User: The target is a secretion system apparatus protein from Burkholderiaceae.

Target sequence: MDLQTQRRLEQFLRLSDLPSVRITPRMEFVVPPYRLYIEYLDERILLSLARQIEAPHRVVVLKSLLNRCQPARLQGVPLRAYVLRNHQVLSCSPAPESEVNHWIACYHTMRRLLDAHFGEN

Starting minibinder sequence: QGLSFMEVLDIIEAFFKNNPNASEEEREEFVRKLASEKYKAYGFSPEEIEKQIKMLVELFAEYAKSQ

Here is the predicted structure of the unmutated complex.
């Protein structure tokens, strides 16, 4: 991981009020009720936000998220919505040249979408 | 061509409910046929689409059993 990417990840953590930790290619943060995963592979960032979901709600919530994750609504970055066992996940991979402020916007968008679905239930 | 992602997923759910004896391959092919263009419009690669199709098959198969 080059120094520029490491400094951008440090800035992302600071501006997102996440702990100041050693930057590694795979980082995990507990941000209740979520887990945030930040992965760096092939010069690209992958942001994933996961939340536990009860089995009866998995289909309904996934349908709603997939319907809302249209490209025109999400700042031109595809949001991936999927269920992994008992967790609802949203993830996105911003373009390599994107600014840290764009990463923050993606993270906040994923949080708002999950909050809306779980806050209503 | 005018169906929303929600409408596509509703059709898929009905298929699993109405065809409990469908093979895994029949389920995958039905889901692939209906959902692939939606994922493609979202910018997903063919490999990513295949992963999503398999996730949908597993999820809807489990859901149909619980109903």
């Amino acid at each position: 991981m080059d120094l520029q990417t490491q400094r951008r990840l440090e800035q992302f953590l600071r501006l997102s009020d996440l702990p100041s930790v050693r930057i590694t290619p795979r980082m995990e943060f507990v941000v209740p009720p979520y887990r945030l995963y930040i992965e760096y592979l092939d010069e690209r960032i992958l942001l994933s936000l996961a939340r536990q979901i009860e089995a009866p709600h998995r289909v309904v919530v996934l349908k709603s998220l997939l319907n809302r994750c249209q490209p025109a609504r999400l700042q031109g970055v595809p949001l991936r919505a999927y269920v992994l066992r008992n967790h609802q996940v949203l993830s996105c991979s911003p373009a390599p040249e994107s600014e840290v402020n764009h990463w923050i916007a993606c993270y906040h968008t994923m949080r708002r979408l999950l909050d809306a679905h779980f806050g209503e239930n | 061509q005018g169906l929303s992602f929600m409408e596509v997923l509703d059709i898929i759910e009905a298929f699993f409910k109405n065809n409990p004896n469908a093979s895994e391959e029949e389920r995958e092919e039905f889901v692939r046929k209906l959902a692939s263009e939606k994922y493609k419009a979202y910018g997903f690669s063919p490999e990513e689409i295949e992963k999503q199709i398999k996730m949908l098959v597993e999820l809807f198969a489990e859901y149909a059993k619980s109903q």

All structures and changes in binding here are computed, not measured. Is the binder's Leu9Phe variant a poorer binder than the starting design?

Advisor: Yes, it is predicted to be a far poorer binder. Leu9, in the binder's first helix, rests against target Lys63 and Leu66. With phenylalanine there, no reliable bound arrangement emerges, perhaps because the rigid ring fits badly where leucine sits. The starting design remains the incumbent.

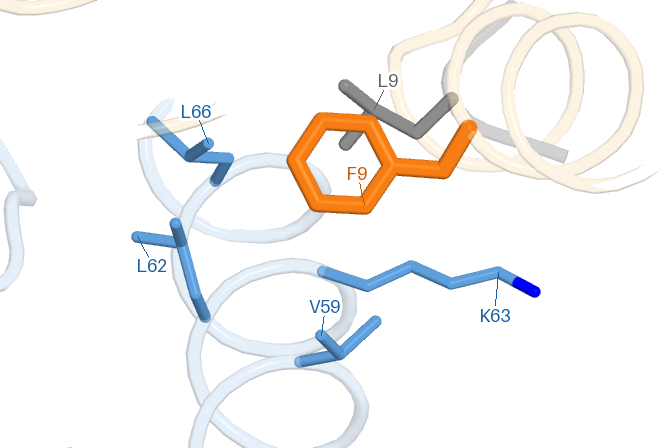
Leu9Phe is shown with the old side chain in gray, the new one in orange, and target Val59, Leu62, Lys63 and Leu66 in blue. Only one of the repeated predictions is pictured each time, with dashes for its possible hydrogen bonds; a bond that most other predictions lack is treated as absent in the text.

User: Hypothetically, would Met6Lys make binding worse or better?

Advisor: Neither, by prediction. Met6, in the first helix, touches target Lys63 and Asn67. Lysine gives up the Lys63 contact but stays against Asn67 and adds a backbone hydrogen bond to it. The trade appears even, and the replacement is not kept.

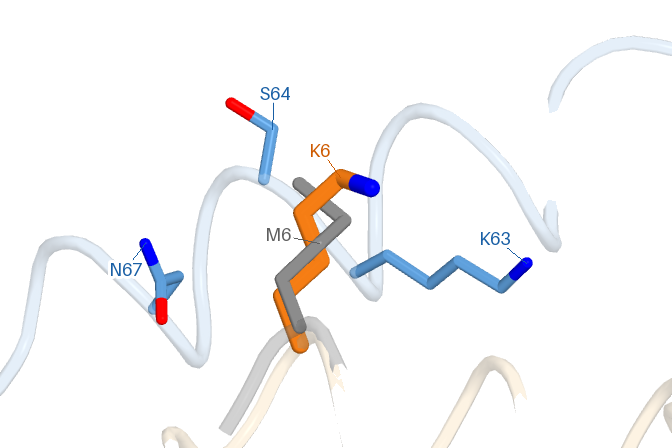
Met6Lys is shown beside target Lys63, Ser64 and Asn67.

User: Does Phe44Tyr make this binder stickier to the target?

Advisor: Yes, it is predicted to be much stickier. Phe44, in the loop between the binder's second and third helices, lies against target Arg80. Tyrosine preserves that contact and adds a hydrogen bond to the backbone of target Ala81. Its hydroxyl probably secures the ring to this target strand. This variant becomes the incumbent.

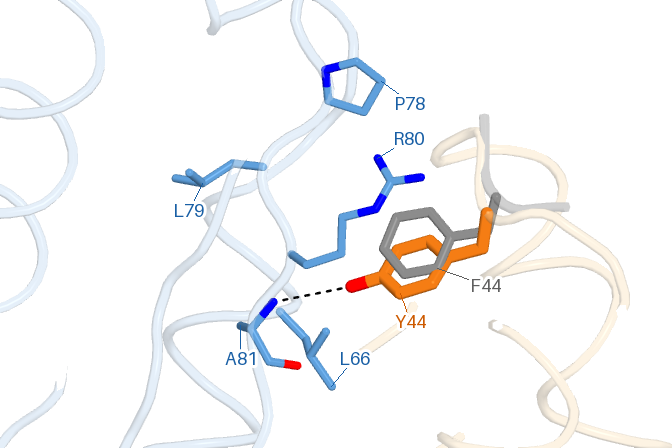
Phe44Tyr is shown with target Leu66, Pro78, Leu79, Arg80 and Ala81.

User: Say what Phe5Leu with Leu9Phe does to the interaction.

Advisor: The pair greatly loosens the modelled interaction. In the first helix, Leu5 still meets target Leu66, while Phe9 reaches target Leu62 and Leu66 as well as Lys63. Binder Gln52 gains a hydrogen bond to the backbone of target Ala81, but binder Tyr42 loses its hydrogen bond to the Leu66 backbone and its packing against Leu66 and Cys69. Extra bulk at position 9 may dislodge Tyr42, though the two effects cannot be separated. The incumbent stays.

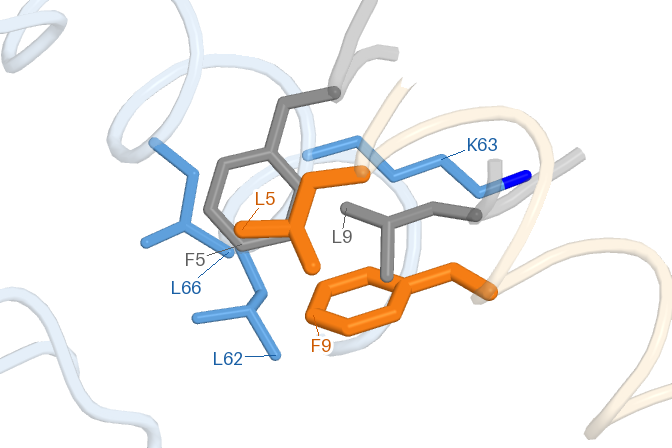
Phe5Leu and Leu9Phe are shown with target Leu62, Lys63 and Leu66.

User: Does binding survive Met6Lys intact, now that the binder carries Tyr44?

Advisor: Yes, predicted binding is intact and about the same. Lysine again trades contact with target Lys63 for a backbone hydrogen bond to Asn67, and the incumbent keeps methionine.

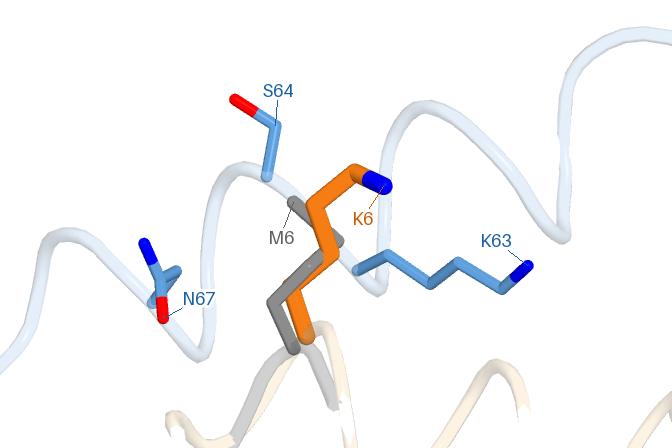
Met6Lys is shown near target Lys63, Ser64 and Asn67.

User: Report the expected binding outcome of Glu37Asp relative to the incumbent.

Advisor: It is expected to be comparable. Neither residue makes a lasting target contact from this spot in the second helix, so shortening the side chain while keeping its charge plausibly matters little. It is not carried forward.

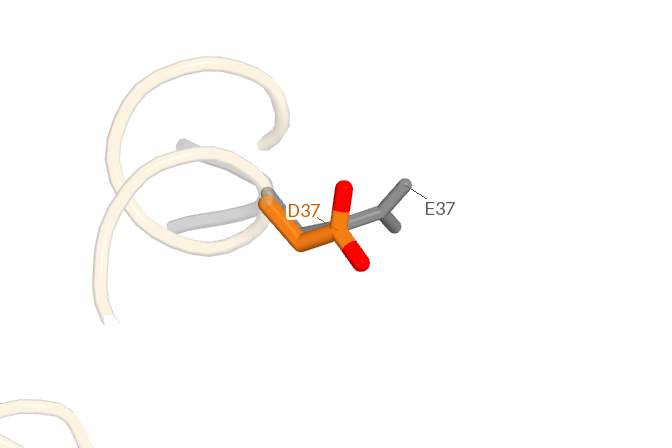
Glu37Asp is shown with no target residue close enough to draw.

User: Is the variant with Glu13Phe and Met55Tyr a poorer binder than the incumbent?

Advisor: Yes, far poorer in the prediction. In the first helix, Glu13's salt bridge to target Lys63 gives way to phenylalanine against Val59. In the third, Met55 touches target Leu62, Tyr82 and Val83, whereas tyrosine meets Leu66, Arg80 and Tyr82 and hydrogen bonds to the Ala81 backbone.

The binder also shifts. Its Phe5 moves from target Leu66 to Asn67 and Gln70, its Tyr39 hydrogen bonds to Gln70, and its Tyr42 lets go of Leu66. The new contacts apparently cannot make up for the old, and neither replacement is kept.

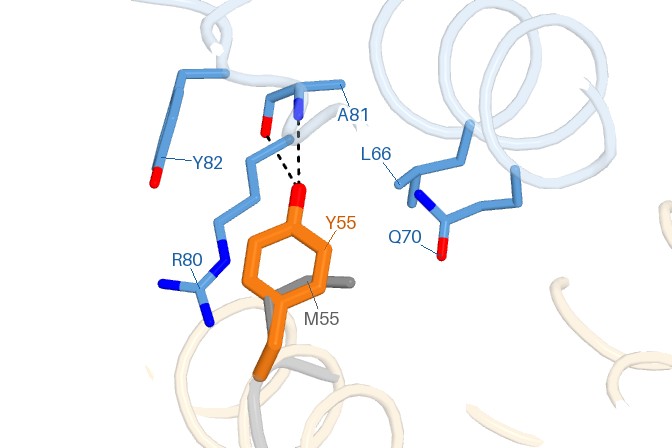
Met55Tyr is shown with target Leu66, Gln70, Arg80, Ala81 and Tyr82, with the old binder laid onto the new pose.

User: Would Leu9Asp with Glu13Ala make binding worse or better?

Advisor: Much worse, as computed. Binder Leu9 lies against target Lys63 and binder Glu13 pairs with its charge, but the variant has no dependable placement. Putting a carboxylate in a nonpolar spot and removing a salt bridge could both contribute. The incumbent stands.

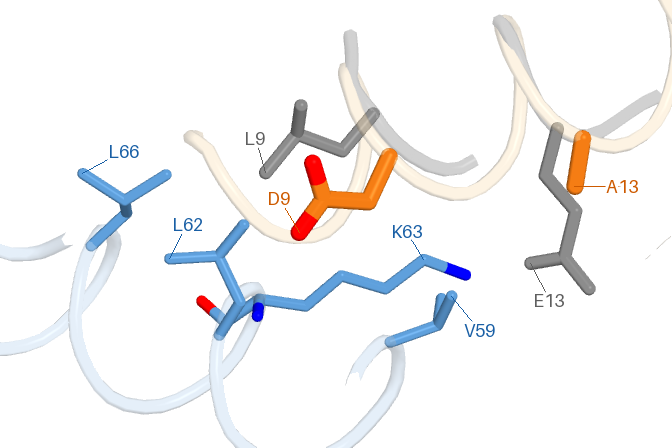
Leu9Asp and Glu13Ala are overlaid on the earlier pose, near target Val59, Leu62, Lys63 and Leu66.

User: Does Leu56Pro make the binder stickier?

Advisor: No, it is predicted to be far less sticky and is dropped. Binder Leu56 only grazes target Leu62, yet proline leaves no convincing complex. Lacking a backbone amide hydrogen, proline probably disrupts the third helix, which presents several interface residues.

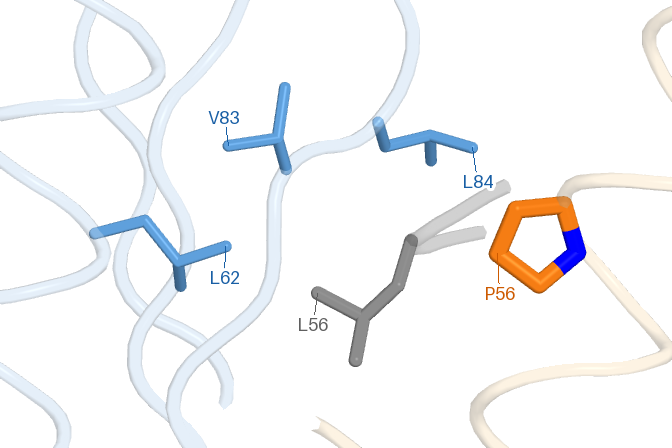
Leu56Pro is overlaid on the earlier pose, near target Leu62, Val83 and Leu84.

User: Say what Met55Asp does to the interaction.

Advisor: It loosens the predicted interaction. Methionine lies across target Leu62, Tyr82 and Val83, while aspartate holds no consistent contact. A short, charged side chain seems ill suited to this hydrophobic patch, and added packing of binder Glu48 against target Arg80 does not compensate. Met55 stays.

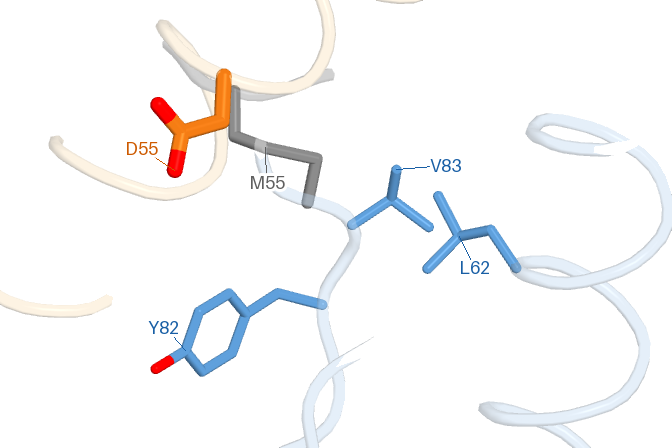
Met55Asp is shown with target Leu62, Tyr82 and Val83.

User: Does binding survive Asp10Tyr with Tyr44Asp intact?

Advisor: No, predicted binding weakens sharply. In the incumbent, Asp10 of the first helix forms a salt bridge with target Lys63, and Tyr44 engages target Arg80 and Ala81. The variant cannot be placed with confidence and is set aside. Either loss, or both, could be responsible.

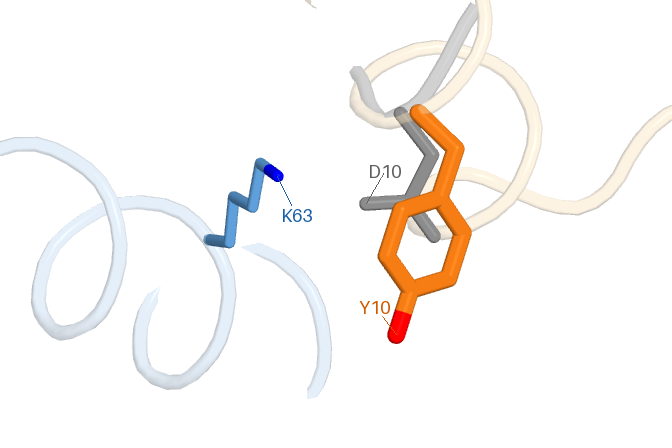
Asp10Tyr is overlaid on the earlier pose, beside target Lys63.

User: Report the expected outcome of Ser4Met relative to the incumbent.

Advisor: Binding is expected to be severely impaired. Ser4, in a loop just before the binder's first helix, has no persistent target contact, yet methionine there yields no trustworthy complex. The contacts do not explain this result. Serine is retained.

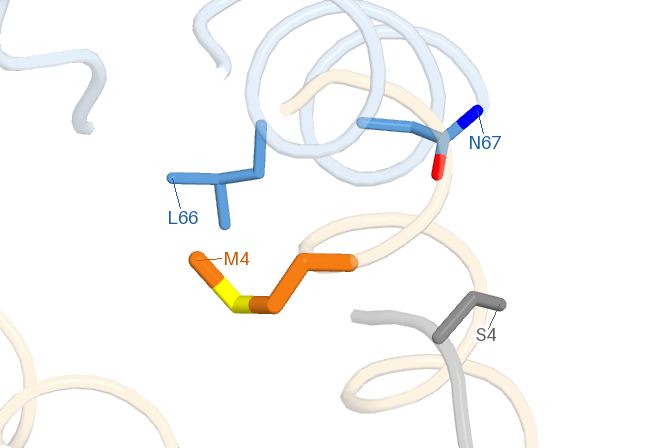
Ser4Met is overlaid on the earlier pose, near target Leu66 and Asn67.

User: Is the Tyr44Met variant a poorer binder than the incumbent?

Advisor: Yes, it is modelled as poorer. Methionine still touches target Arg80 but has no hydroxyl to offer the Ala81 backbone. Binder Tyr42 also stops packing against target Leu66, although binder Met6 gains a backbone hydrogen bond to target Asn67. As with phenylalanine, packing alone seems to offer less than tyrosine does, and Tyr44 stays.

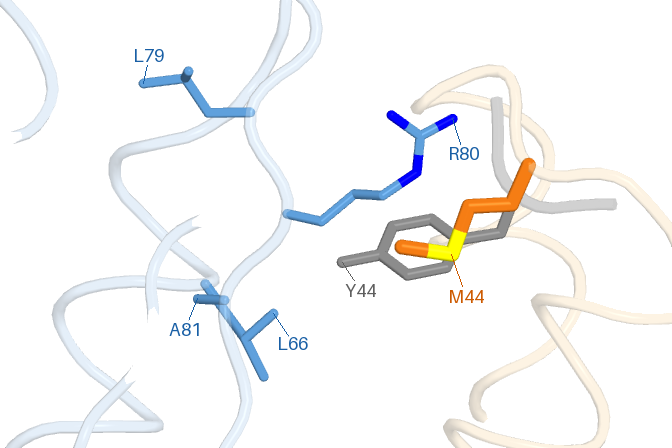
Tyr44Met is shown with target Leu66, Leu79, Arg80 and Ala81.

User: Hypothetically, would Leu9Tyr with Leu59Phe make binding worse or better?

Advisor: Far worse, by prediction. Binder Leu9 meets target Lys63, and Leu59 in the third helix meets target Arg58 and Val59. With both enlarged to rings, no clear binding mode emerges. Crowding is plausible, though neither site can be singled out. Both leucines remain.

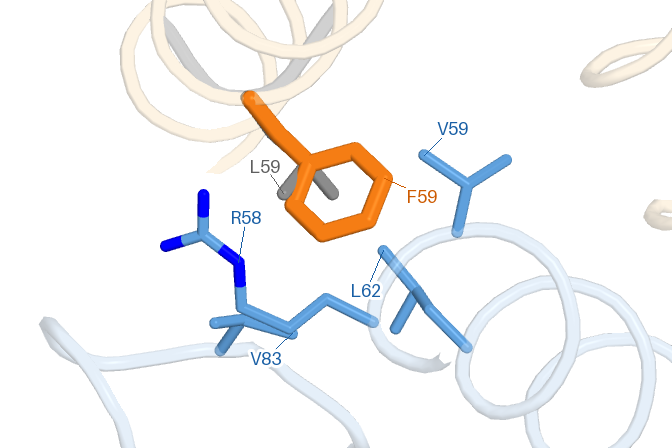
Leu59Phe is overlaid on the earlier pose, near target Arg58, Val59, Leu62 and Val83.

User: Does Met6Lys with Gln52His make the binder stickier?

Advisor: Yes, it is predicted to be stickier. Here lysine touches both target Lys63 and Asn67, as methionine does. In the third helix, Gln52 only brushes target Ala81 and Tyr82, whereas histidine settles against Tyr82. Since Met6Lys alone changes little, the histidine's ring contact may be what helps, but no variant tests it alone. Both replacements enter the new incumbent.

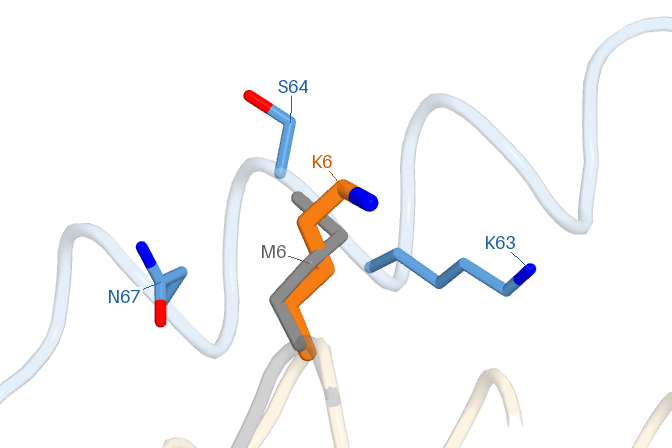
Met6Lys is shown alongside target Lys63, Ser64 and Asn67.

User: Say what Leu9Tyr with Met55Phe does to the interaction.

Advisor: It loosens the computed interaction greatly. The incumbent has Leu9 against target Lys63 and Met55 against target Leu62, Tyr82 and Val83, while the variant finds no reliable position. Shape probably matters as well as hydrophobicity at one or both sites. Neither replacement is adopted.

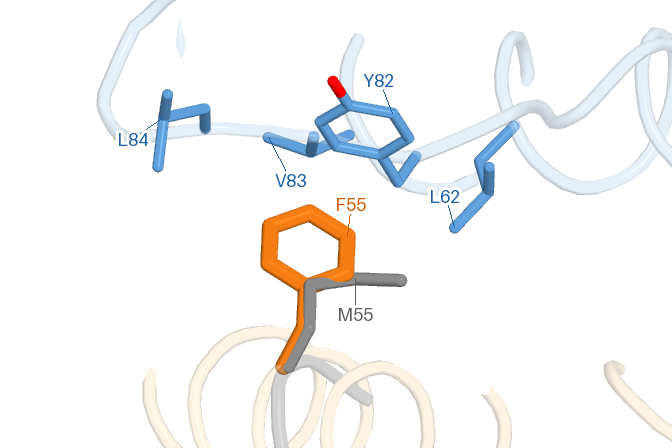
Met55Phe is overlaid on the earlier pose, near target Leu62, Tyr82, Val83 and Leu84.

User: Does binding survive Asp10Tyr with Gly43Trp intact?

Advisor: No, it is predicted to weaken. Binder Tyr10 hardly reaches target Lys63, where aspartate forms a salt bridge. In the binder's loop, Trp43 keeps glycine's backbone hydrogen bond to target Arg80 and adds packing against Pro71 and Gly76. The lost charge pair may outweigh that gain, or the loop may need glycine's flexibility. The incumbent is unchanged.

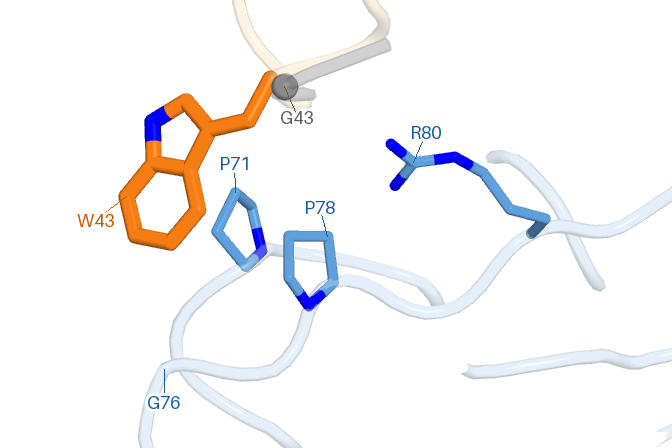
Gly43Trp is shown with target Pro71, Gly76, Pro78 and Arg80.

User: Which design comes out best overall?

Advisor: The one carrying Met6Lys, Phe44Tyr and Gln52His. It is predicted to bind far better than the start, with a confidently modelled interface.

Its sequence: QGLSFKEVLDIIEAFFKNNPNASEEEREEFVRKLASEKYKAYGYSPEEIEKHIKMLVELFAEYAKSQ

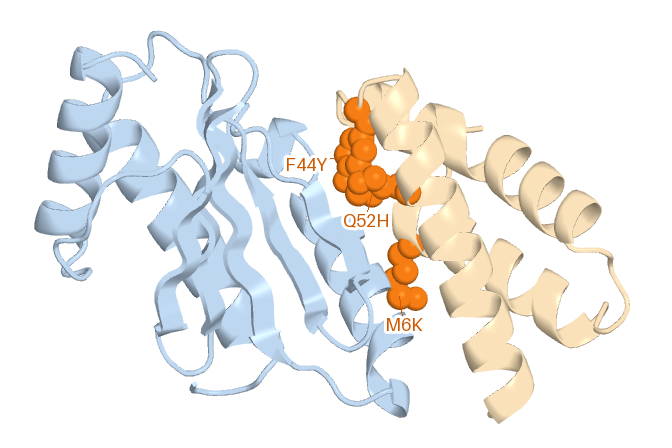
The whole final complex is shown with the target in pale blue, the binder in pale orange, and side chains that differ from the start as orange spheres.

User: What does this target want from a binder?

Advisor: The predictions most clearly favor tyrosine at binder position 44, against target Arg80. Its hydrogen bond to target Ala81 is a plausible reason, although that bond does not appear in the final model. Binder Gly43 and Glu48 also hold Arg80, while binder Tyr42 hydrogen bonds to the backbone of target Leu66 and lies along Cys69, Gln70 and Pro71.

In the third helix, they favor flexible, nonpolar Met55 on target Leu62, Tyr82 and Val83, and His52 against Tyr82, at least alongside binder Lys6. Binder Leu59, Phe60 and Tyr63 cover target Val59, and binder Glu62 pairs with target Arg58.

In the first helix, the favored design has Phe5 on target Leu66, with Leu9 and the acidic Asp10 and Glu13 around target Lys63, though those acids are only replaced alongside other residues. Position 6 accepts methionine or lysine.

The predictions argue against aromatic rings at binder position 9, aspartate at 55, proline at 56 and, for unclear reasons, methionine at 4. Rings at 55 or 59 are also suspect, on the evidence of paired replacements only.